The starting design was a nanobody that sat with all three CDRs against the helices, loops and a strand in the C-terminal half of its target, a response regulator receiver protein from Geovibrionaceae. The structures and binding outcomes described here were all predicted by computation, and none was measured.

Target sequence: MAYRILLAEDNEMEQSALKDIFTSEGYQVDSVSNGLFALDKVKDNEYHLIVTDLVMPVSDGIQFLYSLSSLDREIPVIVLTGYDNIENMLSAYQMGAIDVLYKPYDVDKLLDLCRKILENRI

Starting nanobody: QVQLVESGGGLVQPGGSLRLSCAASGFTIDHYIMTWVRQAPGKGPEWIATILISGSAYYDDSTKGRFTISRDNAKNTLYLQMTSLKPEDTALYYCAKEKLGFPPRGPSSFGYRGPGTQVTVSS

The two are predicted to dock like this:
């Protein structure tokens, strides 16, 4: 059994790098560049974890979290966010993100976080 | 079975300090979001602090700078270090294991909580 991750990241280089990292860990990864495409993917596919940038295209990550909450699916979401905005971190947590990591983040910490979340879910 | 047991409350003078503990069993605390909540008589539950799986911590504005949430994963125990206590901090304090997934946040989103420990701040 392989866990499926949806990666939402508008920066093409970051998207490609993370996809390679997750794939090398044995995850099945779909990637999208914005929250609208992410929402479409969630509607058509079952994911065990979502990893999303908060700023994609402007404020789309917050809107994605809000839209996701209305779908009656409990998919854990890790938010990756740029430096220095505690209010955005609190907002992501309040909208239901299971965790938030600041960029630049430690890849090993991200992978450990994914493992902890996925091992405790069916 | 999931259990949460709070301790460390008591009577303390204004300006004093207390460290609350929340011993968890039946699950591993650093695999879940853990939260401290308090409830004063005649008031609804009030969110105090949350520690995420990564260890990032968030605080309500009224306690920010005075309270610190932490955990000891080896002891499977959550802590709330309280300093500069005020009479308005008087309340029943309890810890909660939050639901995983994507629910709305707030006291009603708590999946499991302990019975609490009383903190009373008076001169």
């Amino acid at each position: 059994m392989a866990y499926r991750i949806l990666l939402a990241e508008d920066n093409e280089m970051e998207q490609s790098a993370l996809k390679d990292i997750f794939t090398s860990e044995g995850y099945q990864v779909d990637s999208v560049s914005n929250g609208l495409f992410a929402l479409d993917k969630v509607k058509d596919n079952e994911y065990h974890l979502i990893v999303t940038d908060l700023v994609m295209p402007v404020s789309d990550g917050i809107q994605f979290l809000y839209s996701l909450s209305s779908l009656d699916r409990e998919i854990p979401v890790i938010v990756l966010t740029g430096y220095d905005n505690i209010e955005n971190m609190l907002s992501a947590y309040q909208m239901g993100a299971i965790d938030v990591l600041y960029k630049p983040y430690d890849v090993d910490k991200l992978l450990d976080l994914c493992r902890k979340i996925l091992e405790n879910r069916i | 079975q999931v259990q949460l047991v709070e301790s460390g409350g008591g009577l303390v003078q204004p300006g004093g300090s207390l460290r609350l503990s929340c011993a968890a069993s039946g699950f591993t605390i650093d695999h879940y979001i853990m939260t401290w909540v308090r409830q004063a008589p005649g008031k609804g539950p009030e969110w105090i602090a949350t520690i995420l799986i990564s260890g990032s911590a968030y605080y309500d504005d009224s306690t920010k700078g005075r309270f610190t949430i932490s955990r000891d994963n080896a002891k499977n125990t959550l802590y709330l270090q309280m300093t500069s206590l005020k009479p308005e901090d008087t309340a029943l304090y309890y810890c909660a294991k939050e639901k995983l997934g994507f629910p709305p946040r707030g006291p009603s989103s708590f999946g499991y909580r302990g019975p609490g420990t009383q903190v009373t701040v008076s001169s």

Numbering runs sequentially along each chain, with no antibody scheme. In CDR1, D30 formed a salt bridge with target K116, while H31 and Y32 rested on target K116 and N120, respectively. CDR2 met target D99 through L52, I53 and S54, and laid Y58 on target M89 and L90. From CDR3, F102 reached the surface around target L65 and M95. Binder I33, T50, L52, E98 and R105 all touched target Y93. This design was the first template, the best so far on which each mutant was built.

The first mutant carried S to W at position 54, and predicted binding was far weaker. The serine had hydrogen-bonded to target D99, with a backbone hydrogen bond alongside. With tryptophan, the nanobody could not be placed reliably, probably because the large ring neither fitted this close approach nor replaced the hydroxyl.

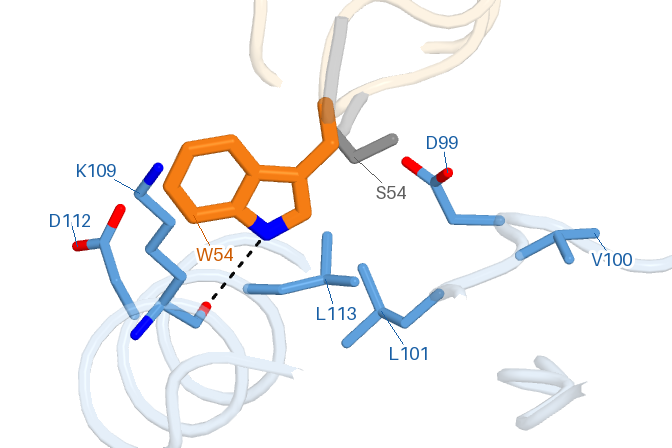
S to W at position 54, with the old side chain in gray, the new in orange, and target residues including D99, V100 and L113 in blue. Only one of the repeated predictions is pictured each time, with dashes for its possible hydrogen bonds; the discussion ignores those that don't recur across predictions.

Replacing E to Y at position 98 together with R to G at position 105 made predicted binding much weaker. Binder E98 had hydrogen-bonded to target Y93, and R105 had lain across target Y93, Q94 and G96 while bonding to the backbone of A97. No dependable complex emerged, and either replacement could have been responsible.

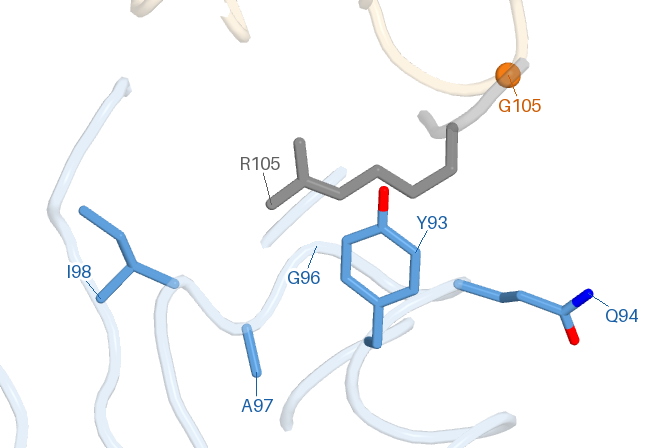
R to G at position 105, with the mutant laid onto the template's pose beside target Y93, Q94, G96 and A97.

With T to Y at position 50, predicted binding was far weaker. The threonine had both packed against target Y93 and hydrogen-bonded to it, whereas the mutant found no convincing way to dock. A second tyrosine probably crowded the space that the target's ring occupied.

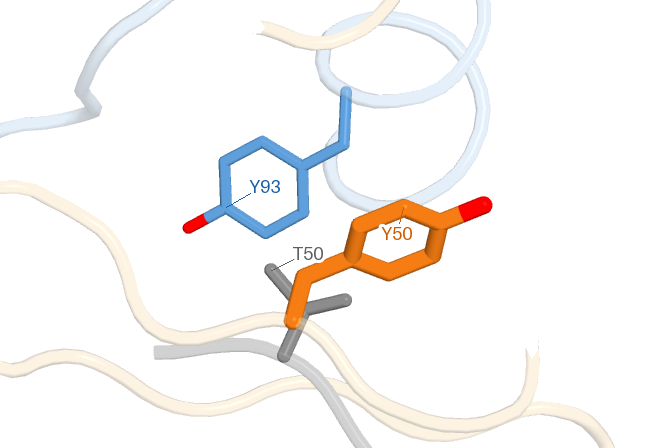
T to Y at position 50, beside target Y93.

The next mutant combined Y to F at position 58 with P to G at position 103, and predicted binding was far stronger. Binder F58 kept target M89 and L90 and added I86 and Y93, suggesting that a ring without a hydroxyl settled better on this hydrophobic patch. Binder P103 had only grazed target M95 and G96, but G103 made a backbone-to-backbone hydrogen bond with target Q94, perhaps helped by glycine's flexibility. Binder F102 meanwhile lost target L68, S69 and G96. The gain could not be assigned to either replacement alone, and both went into the new template.

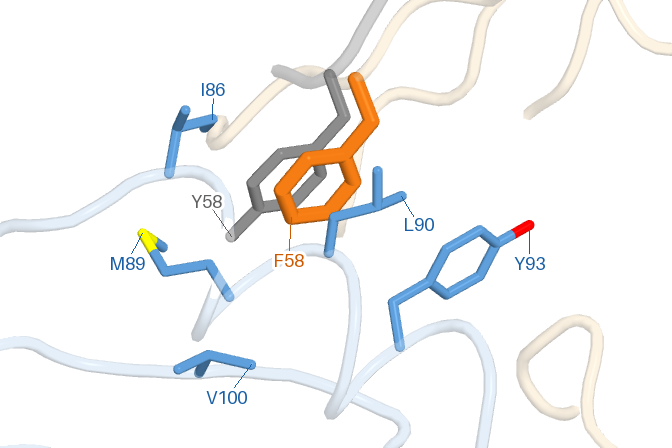
Y to F at position 58, among target I86, M89, L90 and Y93.

L to N at position 52, paired with G to Y at position 101, left predicted binding much weaker. The leucine had packed against target Y93 and D99, and the glycine had skimmed target Y93, G96 and A97. The mutant gave no trustworthy pose, so lost hydrophobic contact and added bulk in CDR3 both remained possible causes.

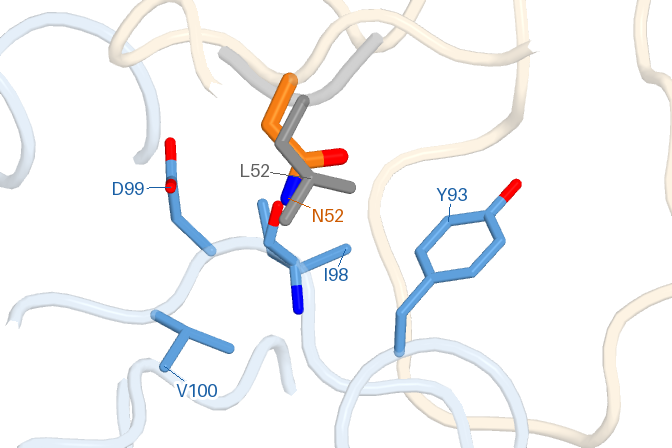
L to N at position 52, near target Y93, I98 and D99.

For F to L at position 58 with E to H at position 98, predicted binding was weaker. The smaller leucine held target M89, L90 and Y93 but no longer reached I86. The histidine lay against target Y93 without the glutamate's hydrogen bond. Each replacement gave something up, and their effects could not be separated here.

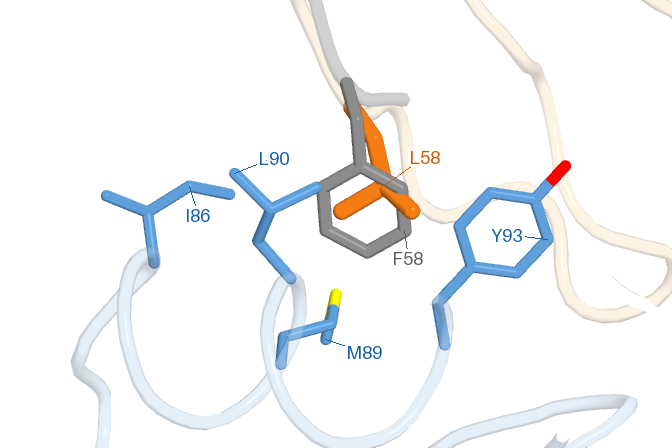
F to L at position 58, facing target I86, M89, L90 and Y93.

Combining L to V at position 52 with G to A at position 101 left predicted binding about the same. Valine preserved the contacts with target Y93 and D99, so a smaller hydrophobic residue seemed adequate. The alanine touched target E74, and binder F102 picked up target L65, L68 and S69, while binder I53 lost target I98. Neither replacement was kept.

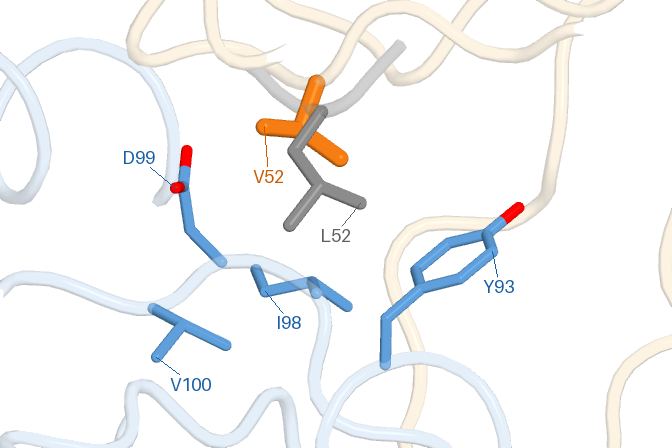
L to V at position 52, near target Y93, I98 and D99.

After F to W at position 58, predicted binding was far weaker. Where phenylalanine had spanned target I86, M89, L90 and Y93, tryptophan retained only L90, and new contacts between binder H31 and target N120 did not compensate. The larger ring was probably the wrong shape to sit in this patch.

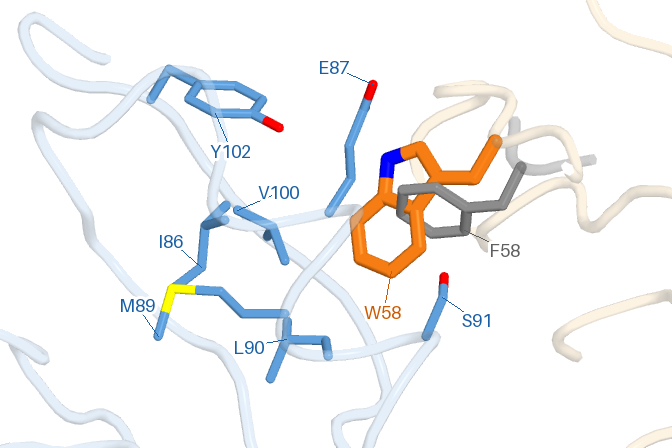
F to W at position 58, with target residues including I86, M89 and L90.

L to F at position 100 made no appreciable difference to predicted binding. In this template the leucine lay against target E74, while the phenylalanine met target R121 instead, and binder H31 gained contacts with target N120. Trading one long, charged neighbour for another apparently offered little, and the template stood.

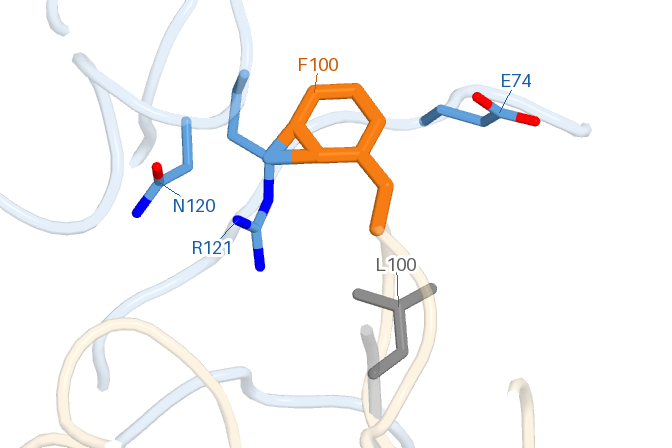
L to F at position 100, with the old binder laid onto the new pose beside target E74, N120 and R121.

The mutant with E to L at position 98 showed weaker predicted binding. Leucine's side chain could not reproduce the hydrogen bond to target Y93 and hardly reached that residue, although binder H31 again picked up target N120. This suggested that the tyrosine's hydroxyl was better served by a polar partner.

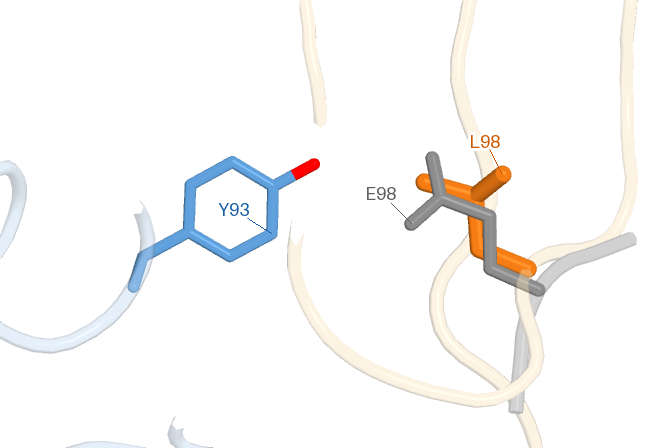
E to L at position 98, beside target Y93.

When L to N at position 52 came with R to H at position 105, predicted binding was far weaker. The asparagine hydrogen-bonded to target D99 but let go of Y93. The histidine touched target G96 and made a backbone bond with Q94, where the arginine had held no stable contact in this template. The whole nanobody shifted: its I33 left target Y93 and I98 for A97, and its T50 lost the hydrogen bond to Y93. Both mutants containing N52 had fared badly, which hinted at a need for hydrophobic character there, though neither isolated it.

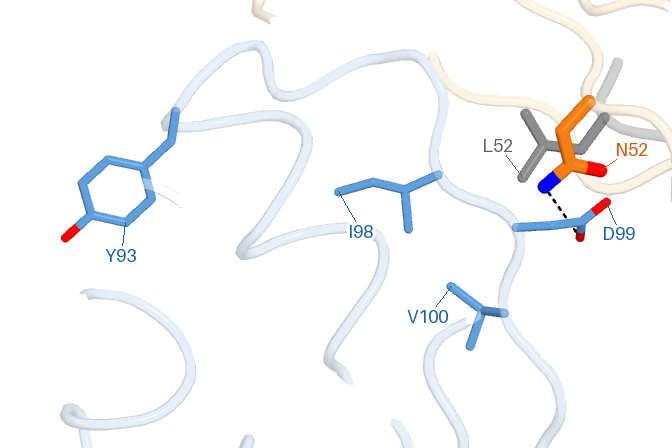
L to N at position 52, with target Y93, I98, D99 and V100.

On its own, E to H at position 98 gave weaker predicted binding. This time the histidine both packed against target Y93 and hydrogen-bonded to it, while binder Y32 lost target N120. A hydrogen bond alone thus seemed insufficient, and glutamate's charge or geometry may have mattered. This replacement could also have accounted for the decline when it accompanied binder L58.

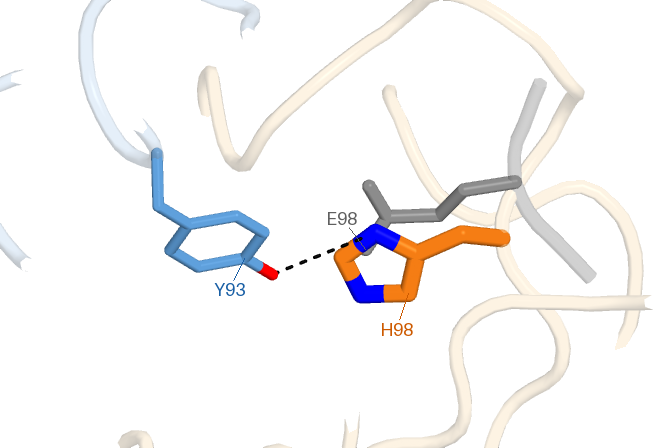
E to H at position 98, beside target Y93.

With S to T at position 56, predicted binding was stronger. The serine had brushed target M89 and V100, and the threonine extended that light touch to I86. Its extra methyl group may have suited the rim of the hydrophobic patch, though such faint contacts explained little. This mutant became the template.

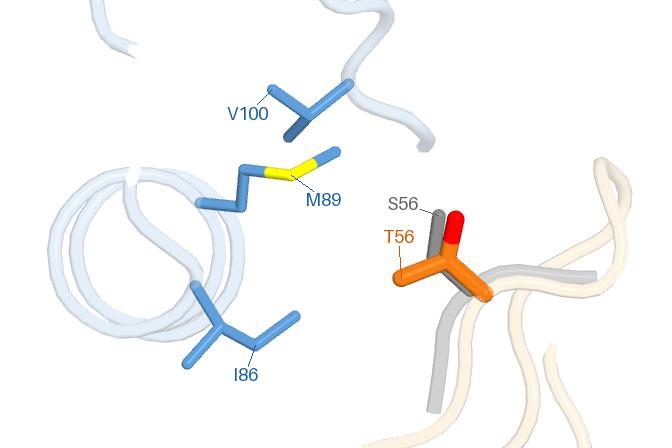
S to T at position 56, near target I86, M89 and V100.

F to L at position 110 left predicted binding essentially unchanged. Neither side chain made a lasting contact with the target, consistent with a position outside the interface, and the template kept its phenylalanine.

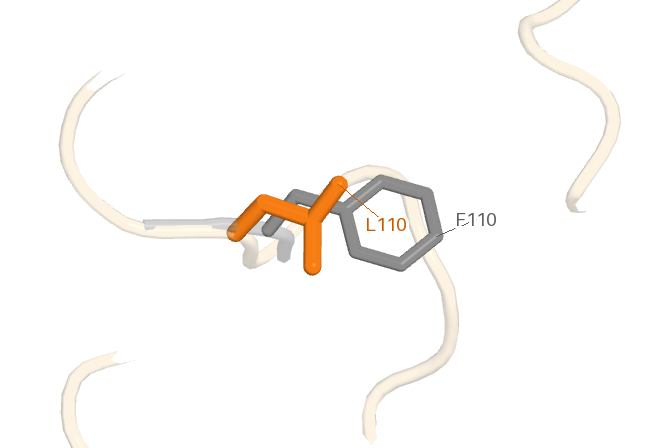
F to L at position 110, with no target residue close enough to draw.

S to N at position 54 produced weaker predicted binding. The asparagine kept the hydrogen bonds to target D99, packed against D99 and L113, and added a bond to the backbone of target V100. However, neighbouring binder I53 lost its backbone hydrogen bond to D99. As with tryptophan, a larger side chain probably disturbed the close seating of CDR2, and the added contacts did not repay that cost.

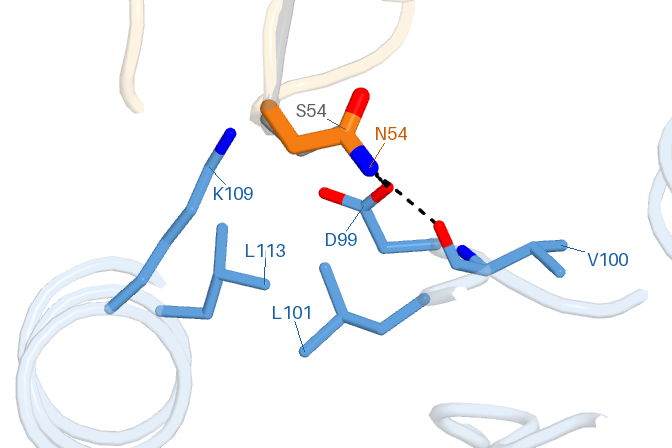
S to N at position 54, among target D99, V100 and L113.

For S to N at position 109, predicted binding came out stronger. Neither residue touched the target consistently, but binder E98 now packed against target Y93, and binder F102 gained target L65 and L68. An indirect effect on the shape of CDR3 was plausible, although the contacts did not show how it arose. The replacement was carried into the template.

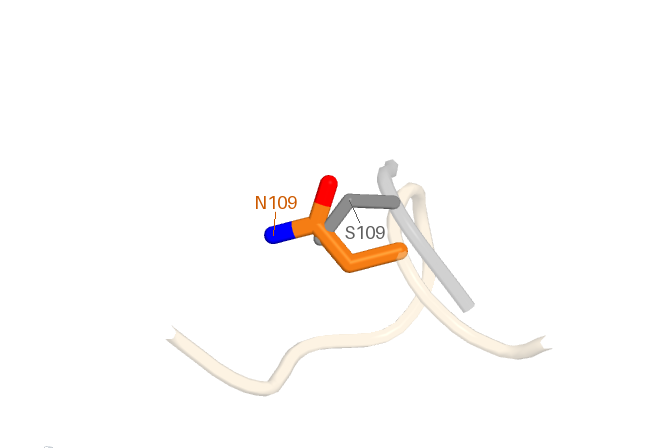
S to N at position 109, with no target residue near enough to appear.

Y to F at position 32 kept predicted binding at about the same level. Either ring rested on target N120, so the hydroxyl seemed dispensable, although binder H31 lost its backbone hydrogen bond to N120. The tyrosine stayed.

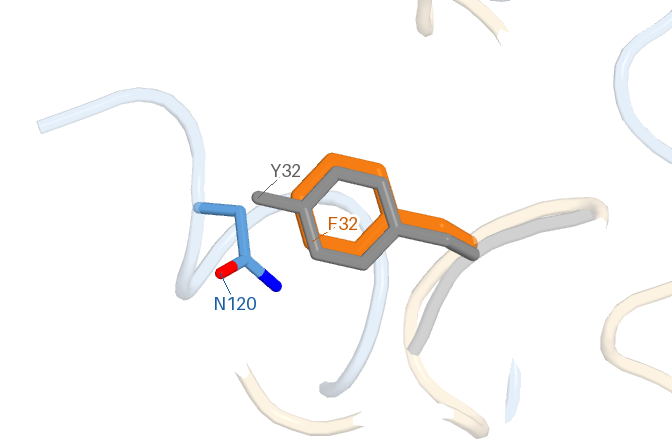
Y to F at position 32, beside target N120.

With P to E at position 104, predicted binding was much as before. Both residues only skirted target Q94 and M95, suggesting that the new charge found nothing to engage, and the replacement was not retained.

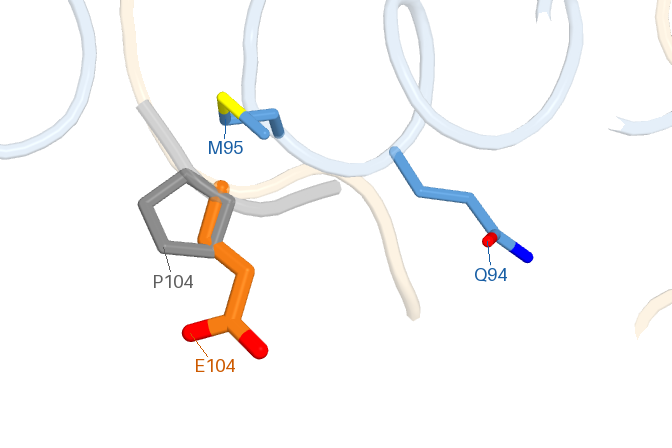
P to E at position 104, near target Q94 and M95.

The best design overall therefore carried Y to F at position 58, P to G at position 103, S to T at position 56 and S to N at position 109. Its predicted binding was far stronger than that of the starting nanobody, and its interface was modelled with confidence.

Final nanobody: QVQLVESGGGLVQPGGSLRLSCAASGFTIDHYIMTWVRQAPGKGPEWIATILISGTAFYDDSTKGRFTISRDNAKNTLYLQMTSLKPEDTALYYCAKEKLGFGPRGPSNFGYRGPGTQVTVSS

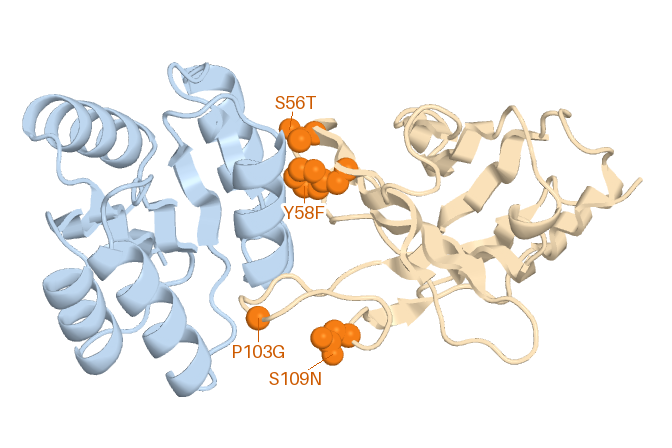
The whole final complex, with the target in pale blue, the binder in pale orange and the side chains that differ from the start as orange spheres.

Taken together, the predictions favored a binder that enclosed target Y93, with aliphatic side chains at binder positions 33 and 52 against it and hydrogen bonds from a compact threonine at 50 and a glutamate at 98. The adjoining hydrophobic patch of target I86, M89 and L90 was best matched by phenylalanine at binder position 58, with threonine at 56 on its rim. At target D99 they favored a small serine at binder position 54, which left binder I53 able to keep its backbone bond while packing against target I98, L113, K116 and I117.

Around this core, binder D30, H31 and Y32 held target K116 and N120, binder F102 filled the surface between target L65 and M95, and binder R105 bonded to the backbone of target Q94 and G96. Of these, only Y32 was replaced on its own. Asparagine at binder position 109 was favored, apparently indirectly, and glycine at 103 only as part of a pair. Binder positions 32, 100, 104 and 110 tolerated the replacements tried without benefit. The predictions argued against extra bulk at binder positions 50, 54 and 58, against giving up the glutamate at 98 and, less certainly, against a polar residue at 52.